# Designing a minibinder for a nucleoside deaminase

The target is a nucleoside deaminase from Crenobacter.

Target sequence: MHTLTEADDFDRAMLSRAVLEAEQARLAGDRPFGALIAEQGGRLLVLGRNREASNADPTAHAEVDALRKLGPRAPAGAAGLTLYASGEPCPQCAAAIFYSGIRRVVYAVGADTMRACEEEGAPVLKMGCREVFATGSHPVCVVGPVEVELGREVLRRHFGR

Starting binder: MRRRRRDDDDDRRDDDRREEVLERRLRRLEREAERLLKRAEFSDEELRFVKEMFRIYRREKGKNLEDAIFILALLIEFLKALARV

Modelled complex:
Amino acid sequence: MHTLTEADDFDRAMLSRAVLEAEQARLAGDRPFGALIAEQGGRLLVLGRNREASNADPTAHAEVDALRKLGPRAPAGAAGLTLYASGEPCPQCAAAIFYSGIRRVVYAVGADTMRACEEEGAPVLKMGCREVFATGSHPVCVVGPVEVELGREVLRRHFGR
Amino acid sequence: MRRRRRDDDDDRRDDDRREEVLERRLRRLEREAERLLKRAEFSDEELRFVKEMFRIYRREKGKNLEDAIFILALLIEFLKALARV
Repeated sequence: MHTLTEADDFDRAMLSRAVLEAEQARLAGDRPFGALIAEQGGRLLVLGRNREASNADPTAHAEVDALRKLGPRAPAGAAGLTLYASGEPCPQCAAAIFYSGIRRVVYAVGADTMRACEEEGAPVLKMGCREVFATGSHPVCVVGPVEVELGREVLRRHFGR
Repeated sequence: MRRRRRDDDDDRRDDDRREEVLERRLRRLEREAERLLKRAEFSDEELRFVKEMFRIYRREKGKNLEDAIFILALLIEFLKALARV
């Protein structure tokens, strides 16, 4: 299994594509977050984006949307897949990623940058995805932040900060 | 009393100037995307990704220039990453 601790060029391309899903969420009136799942250095399998407003579902985060679409498409299981997120996964999404069997996550903007852009006083869980994964029965490699300026721009366009 | 507004001719001139700035920026970005596409050979699958992102860009270009510019910037970063491989 490939367990890169740094982003390569394919990862950067996939992050740009995930940020495009975040932009599409923004344009649809959802929170501005995107995700996708791909084989390492290979095929993009599914796209996801925030659908909280669109689905009237407070759990409909971009990562969860991608995971639900993945379903039976995972070739030979999920361990060889990477999940790409425009923003660092929250604890809810980290748990979902863990139980999916995906072993690698790459994200663009970190949680601190996201909080700096979001509305003052918004609810926040301060536990990071790395802390969640550290409690798991198998490791999940986390790479990020990467390409911060692209990921930050979609947040600025949505929140005006 | 009614809320006061700027003269309609002044508002239209300001809108025209802003649109011209956005259109110039968009043309610059389109030229950069074209240069990146010419620099390297892309696989058929890589070109499918590029075509899909261009489709999204073109859809938004007809709706909002600022949104289209950001999408094109994302496409350019995607192309830069692939061209390095």

Every structure and outcome here comes from computed predictions of the interface, and no affinity is measured.

## The edge of helix 2 and the binder's tail

Problem: Binder R59 hydrogen-bonds to target Q24, and binder E60 rests against target L27. How do R59->Q and E60->D affect recognition?

Solution: Predicted recognition suffers badly, and the variant has no reliable placement. Both side chains shorten and may no longer reach their partners. The starting design remains the running best.

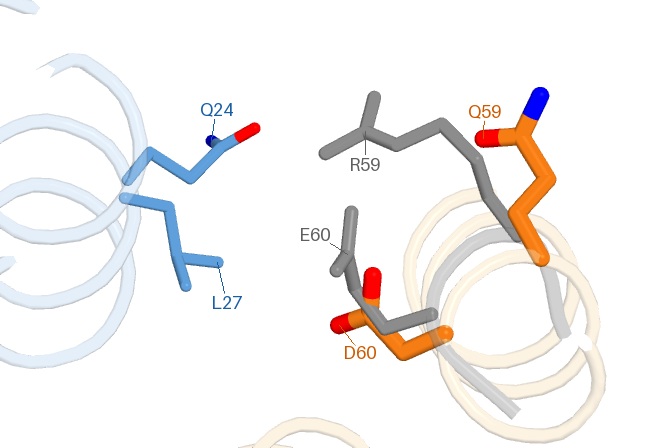
R59->Q and E60->D laid onto the earlier pose near target Q24 and L27, with old side chains gray, new ones orange and target residues blue. These views use one predicted model apiece and draw its polar contacts as dashes; the text goes by what most predictions agree on, which may be fewer bonds.

Problem: Binder E60 touches target L27, and the binder's terminal V85 touches target D9. With E60->Q and V85->F, would binding suffer?

Solution: Yes, predicted binding weakens. Q60 keeps L27 and binder F70 gains target L150, but F85 finds no lasting partner and binder R84 loses its salt bridge to D9. The bulky ring may unsettle the tail. Neither change stays.

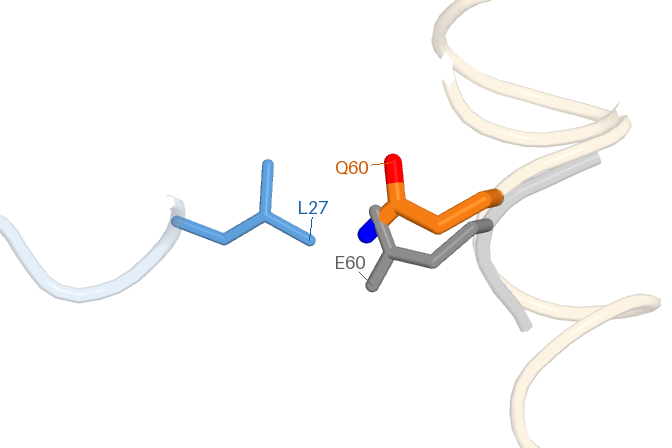
E60->Q beside target L27.

## The middle of helix 3

Problem: Binder L74 lies against target V19, L20 and L150, while binder V85 meets target D9. Which direction does binding move with L74->N and V85->I?

Solution: Sharply downward in the prediction, with no dependable pose. A polar amide in this hydrophobic patch is the likelier culprit, since burying it costs hydrogen bonds to water. Both changes are dropped.

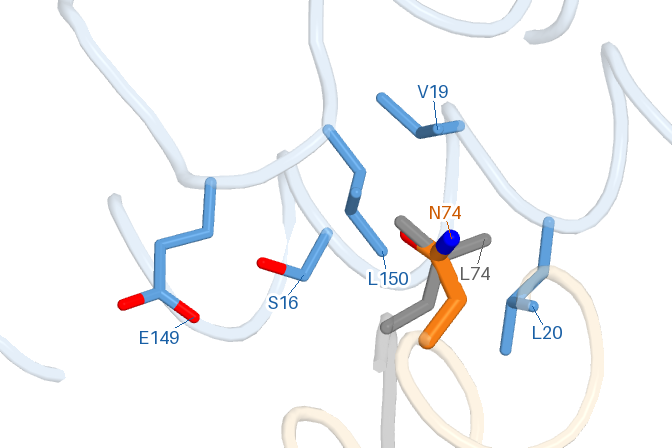
L74->N near target V19, L20 and L150.

Problem: Binder D67 forms salt bridges with target R26 and R157 but sits near the like-charged E23. Binder L74 covers target V19, L20 and L150. What do D67->N and L74->I do to recognition?

Solution: Predicted recognition improves, and this variant becomes the running best. N67 hydrogen-bonds to R26 and touches target L27, while I74 keeps the same hydrophobic partners. Removing repulsion from E23 may outweigh the lost salt bridges, although isoleucine's shape could also help.

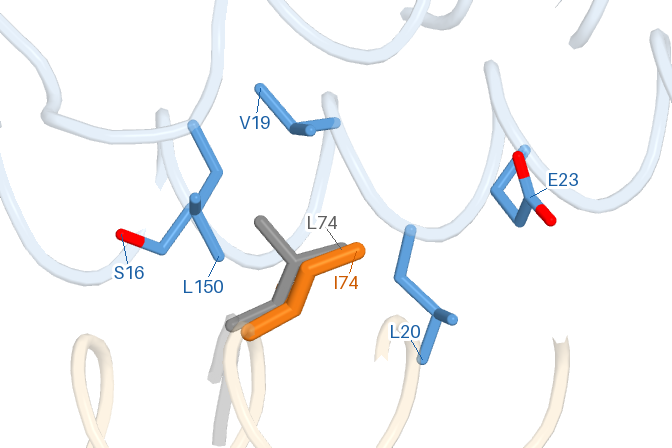
L74->I among target S16, V19, L20, E23 and L150.

Problem: Binder F70 spans target E23, L150, E153, V154 and R157, and binder I71 touches target L20. If F70->R and I71->L were made, would binding suffer?

Solution: Yes, severely, according to the prediction, which cannot place the binder convincingly. Arginine could pair with the glutamates, but probably replaces the ring poorly against L150 and V154. The running best stands.

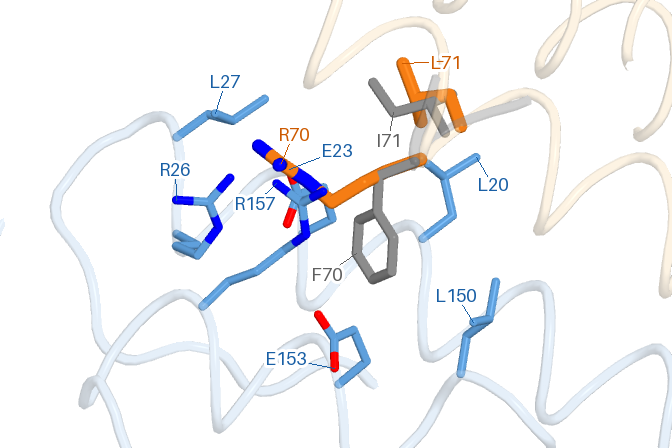
F70->R and I71->L laid onto the earlier pose near target L20, E23, L150 and R157.

## Contacts along both helices

Problem: Binder E45, in helix 2, grazes target loop residues R43 and L44. Binder A81, in helix 3, nestles against target R12 and A13. Which way does binding move with E45->I and A81->H?

Solution: Predicted binding falls steeply, so both are discarded. I45 touches R43, and H81 keeps R12 and A13. These contacts do not explain the drop, though histidine may crowd a space suited to alanine.

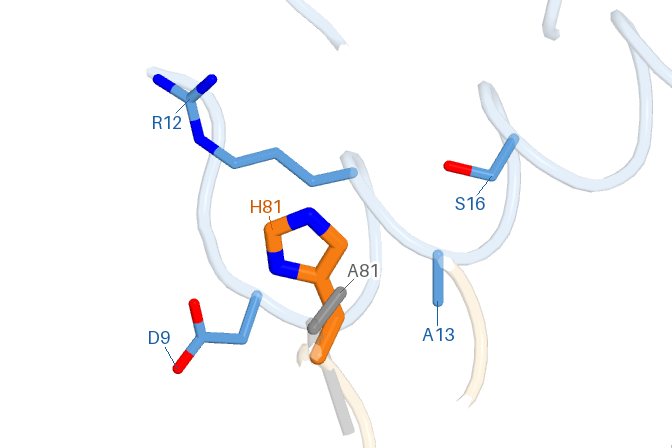
A81->H beside target R12 and A13.

Problem: Binder N67 hydrogen-bonds to target R26 and touches L27, while binder F70 covers the target patch around L150 and V154. How does recognition respond to N67->G and F70->A?

Solution: Predicted recognition deteriorates greatly, with no trustworthy pose, and neither change is kept. The pair removes an amide and a large packing surface, and glycine may also loosen the helix.

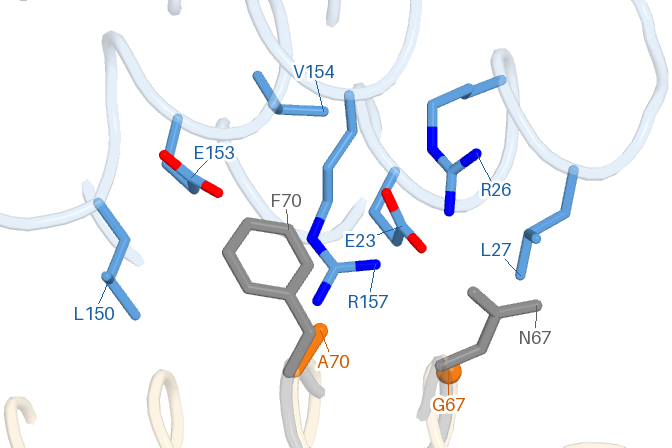
F70->A and N67->G laid onto the earlier pose near target R26, L150, V154 and R157.

Problem: Binder E45 skims target R43 and L44, and binder M53 lies against target R17 and L20. Would E45->L and M53->Y harm binding?

Solution: Yes, predicted binding suffers heavily. L45 meets L44, Y53 keeps the methionine's partners, and binder F49 gains R17. However, binder R59 loses its hydrogen bond to target Q24, and binder F78 loses R17. The rigid ring may shift the helices. Neither change stays.

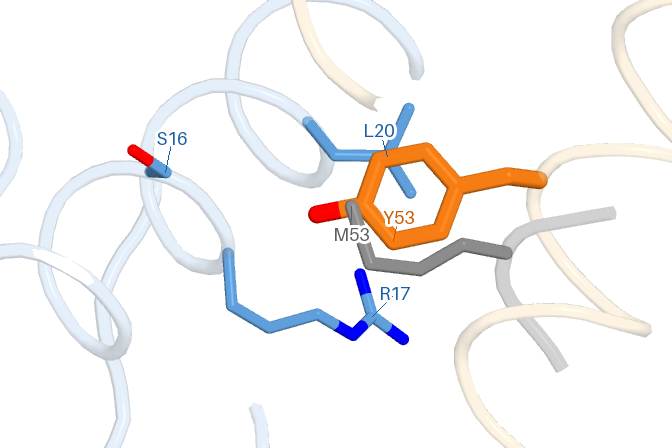
M53->Y beside target R17 and L20.

Problem: Binder E52 only brushes target R17, and binder E77 touches the like-charged target E149. Where does binding go with E52->T and E77->K?

Solution: Far downward in the prediction, so the running best holds. T52 has no regular partner, while K77 forms a salt bridge with target E147 and touches L150. Binder E45 and F49 gain target L44 and R17 respectively, but binder R59, I71 and L82 lose target Q24, L20 and A13. The new charge pair apparently cannot offset those losses.

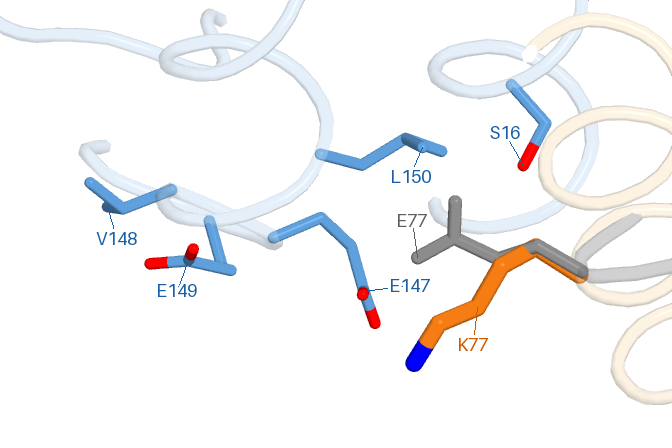
E77->K near target E147, E149 and L150.

## The helix 3 face

Problem: Binder N67 engages target R26 and L27, and binder F70 reaches from target E23 across L150 and V154 to R157. What effect do N67->H and F70->E have on recognition?

Solution: Predicted recognition suffers greatly, and no credible pose emerges. E70 would bring negative charge near target E23 and E153 while giving up hydrophobic cover. Histidine's share is unknown, and both are dropped.

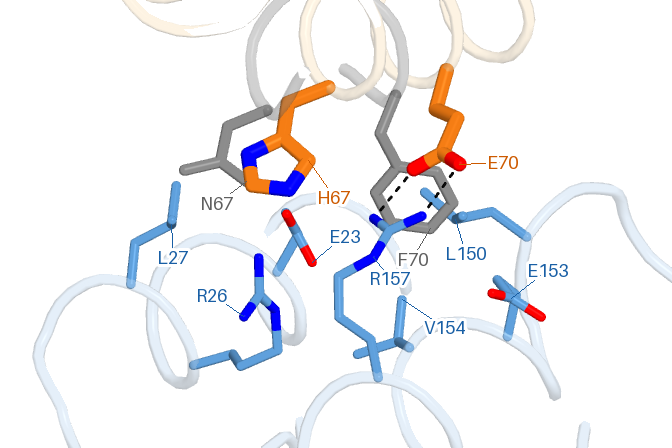
F70->E and N67->H near target E23, R26, E153 and R157.

Problem: Binder E60 touches target L27, and binder F78 sits against target A13, M14 and R17. If E60->K and F78->E were made, would binding suffer?

Solution: Yes, the predicted loss is large and the placement uncertain. Even with R17 nearby, a carboxylate probably fits poorly against A13 and M14, though the charge reversal at 60 may contribute. Neither change is retained.

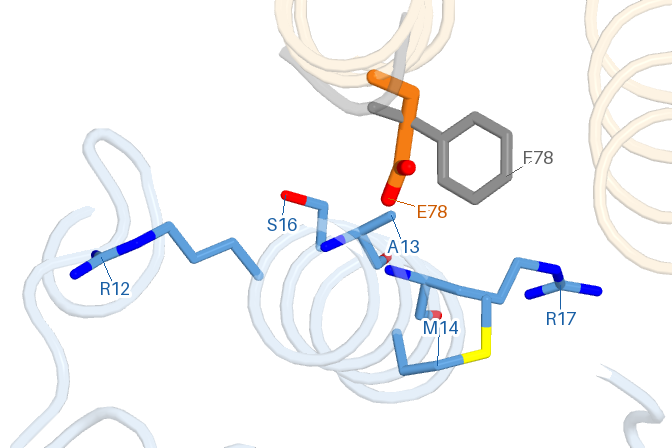
F78->E laid onto the earlier pose near target A13, M14 and R17.

Problem: Binder F70 covers target L150, V154 and their charged neighbours, while binder A81 meets target R12 and A13. Which direction does binding move with F70->Y and A81->M?

Solution: Steeply downward in the prediction, and the binder docks differently. Y70 now meets target R43 and L44, and M81 meets target L20 and E23. The added hydroxyl or the longer side chain may not fit the earlier arrangement. The running best is unchanged.

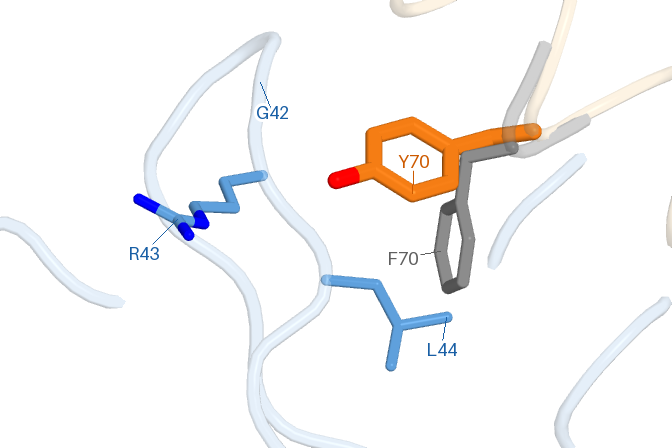
F70->Y near target G42, R43 and L44, with the old binder laid onto the new pose.

## The interface margins

Problem: Near the end of helix 3, binder L79 has no lasting target partner, and binder L82 touches target A13. How do L79->M and L82->M affect recognition?

Solution: Predicted recognition improves, making this the running best. M82 keeps A13 and also reaches target F10, plausibly because methionine is long and flexible. M79 still lacks a partner, but could act indirectly. Binder E60 loses target L27, suggesting that contact is dispensable.

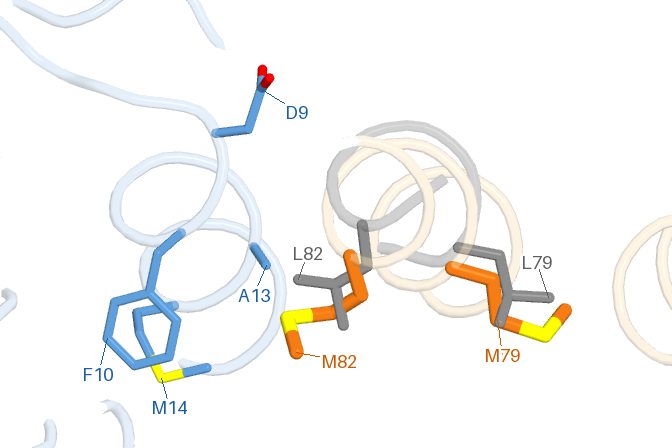
L82->M and L79->M, shown with target D9, F10, A13 and M14.

Problem: Binder R6, in helix 1, makes no consistent target contact, and binder E77 now touches target L150. Would R6->E and E77->D weaken binding?

Solution: No, predicted binding holds about steady. E6 remains unengaged, while D77 gives up L150 and sits near the like-charged target E149, suggesting the L150 contact adds little here. The running best stays.

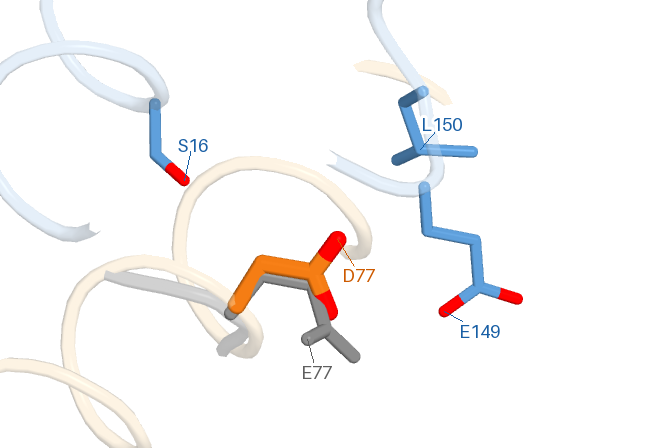
E77->D near target E149 and L150.

Problem: Binder R6 has no regular partner, and binder E45 grazes target R43. Which way does binding move with R6->E and E45->F?

Solution: Downward in the prediction, so neither is kept. E6 stays unengaged, while F45 lies against target R43 and L44. R6->E also appears in the previous, roughly neutral variant, which casts suspicion on E45->F, though its added contact does not explain the loss.

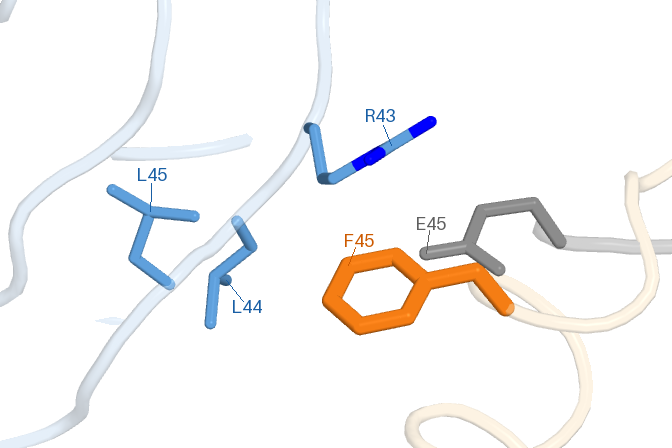
E45->F beside target R43, L44 and L45.

## What this target wants

The best design overall carries D67->N, L74->I, L79->M and L82->M. Its interface is confidently modelled, and it is predicted to bind better than the starting design.

Final binder: MRRRRRDDDDDRRDDDRREEVLERRLRRLEREAERLLKRAEFSDEELRFVKEMFRIYRREKGKNLENAIFILAILIEFMKAMARV

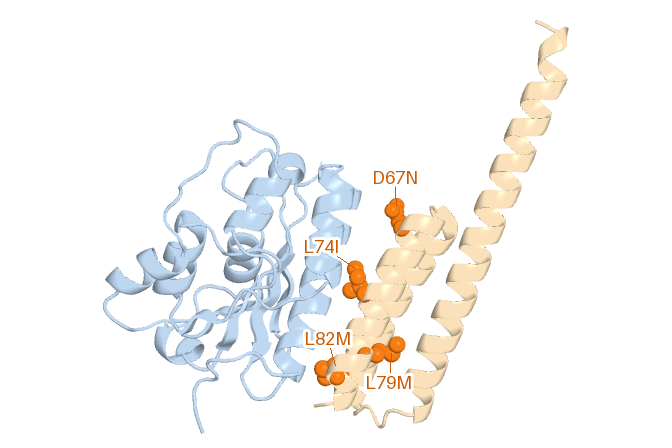
The final complex, with the target pale blue, the binder pale orange and side chains that differ from the start as orange spheres.

Because the changes come in pairs, preferences at single positions are inferences. The predictions favor a hydrophobic stripe along binder helix 3: F70 against target L150 and V154, I71 and I74 around target L20, and F78 against target A13 and M14. Toward the tail, they favor small A81, flexible M82 reaching target F10, and V85 beside target D9 and F10.

Binder helix 2 supports this stripe, with F49 on target L44 and M53 and I56 on target L20. At the polar edge, the predictions favor long binder R59 hydrogen-bonding to target Q24, and neutral binder N67, which in the final design hydrogen-bonds to target R26 and R157.

They disfavor variants that replace binder F70, put polar or charged groups at 74 or 78, enlarge 53, 81 or 85, or make 45 hydrophobic. An extra contact or salt bridge is no guarantee of better predicted binding, especially when established contacts give way.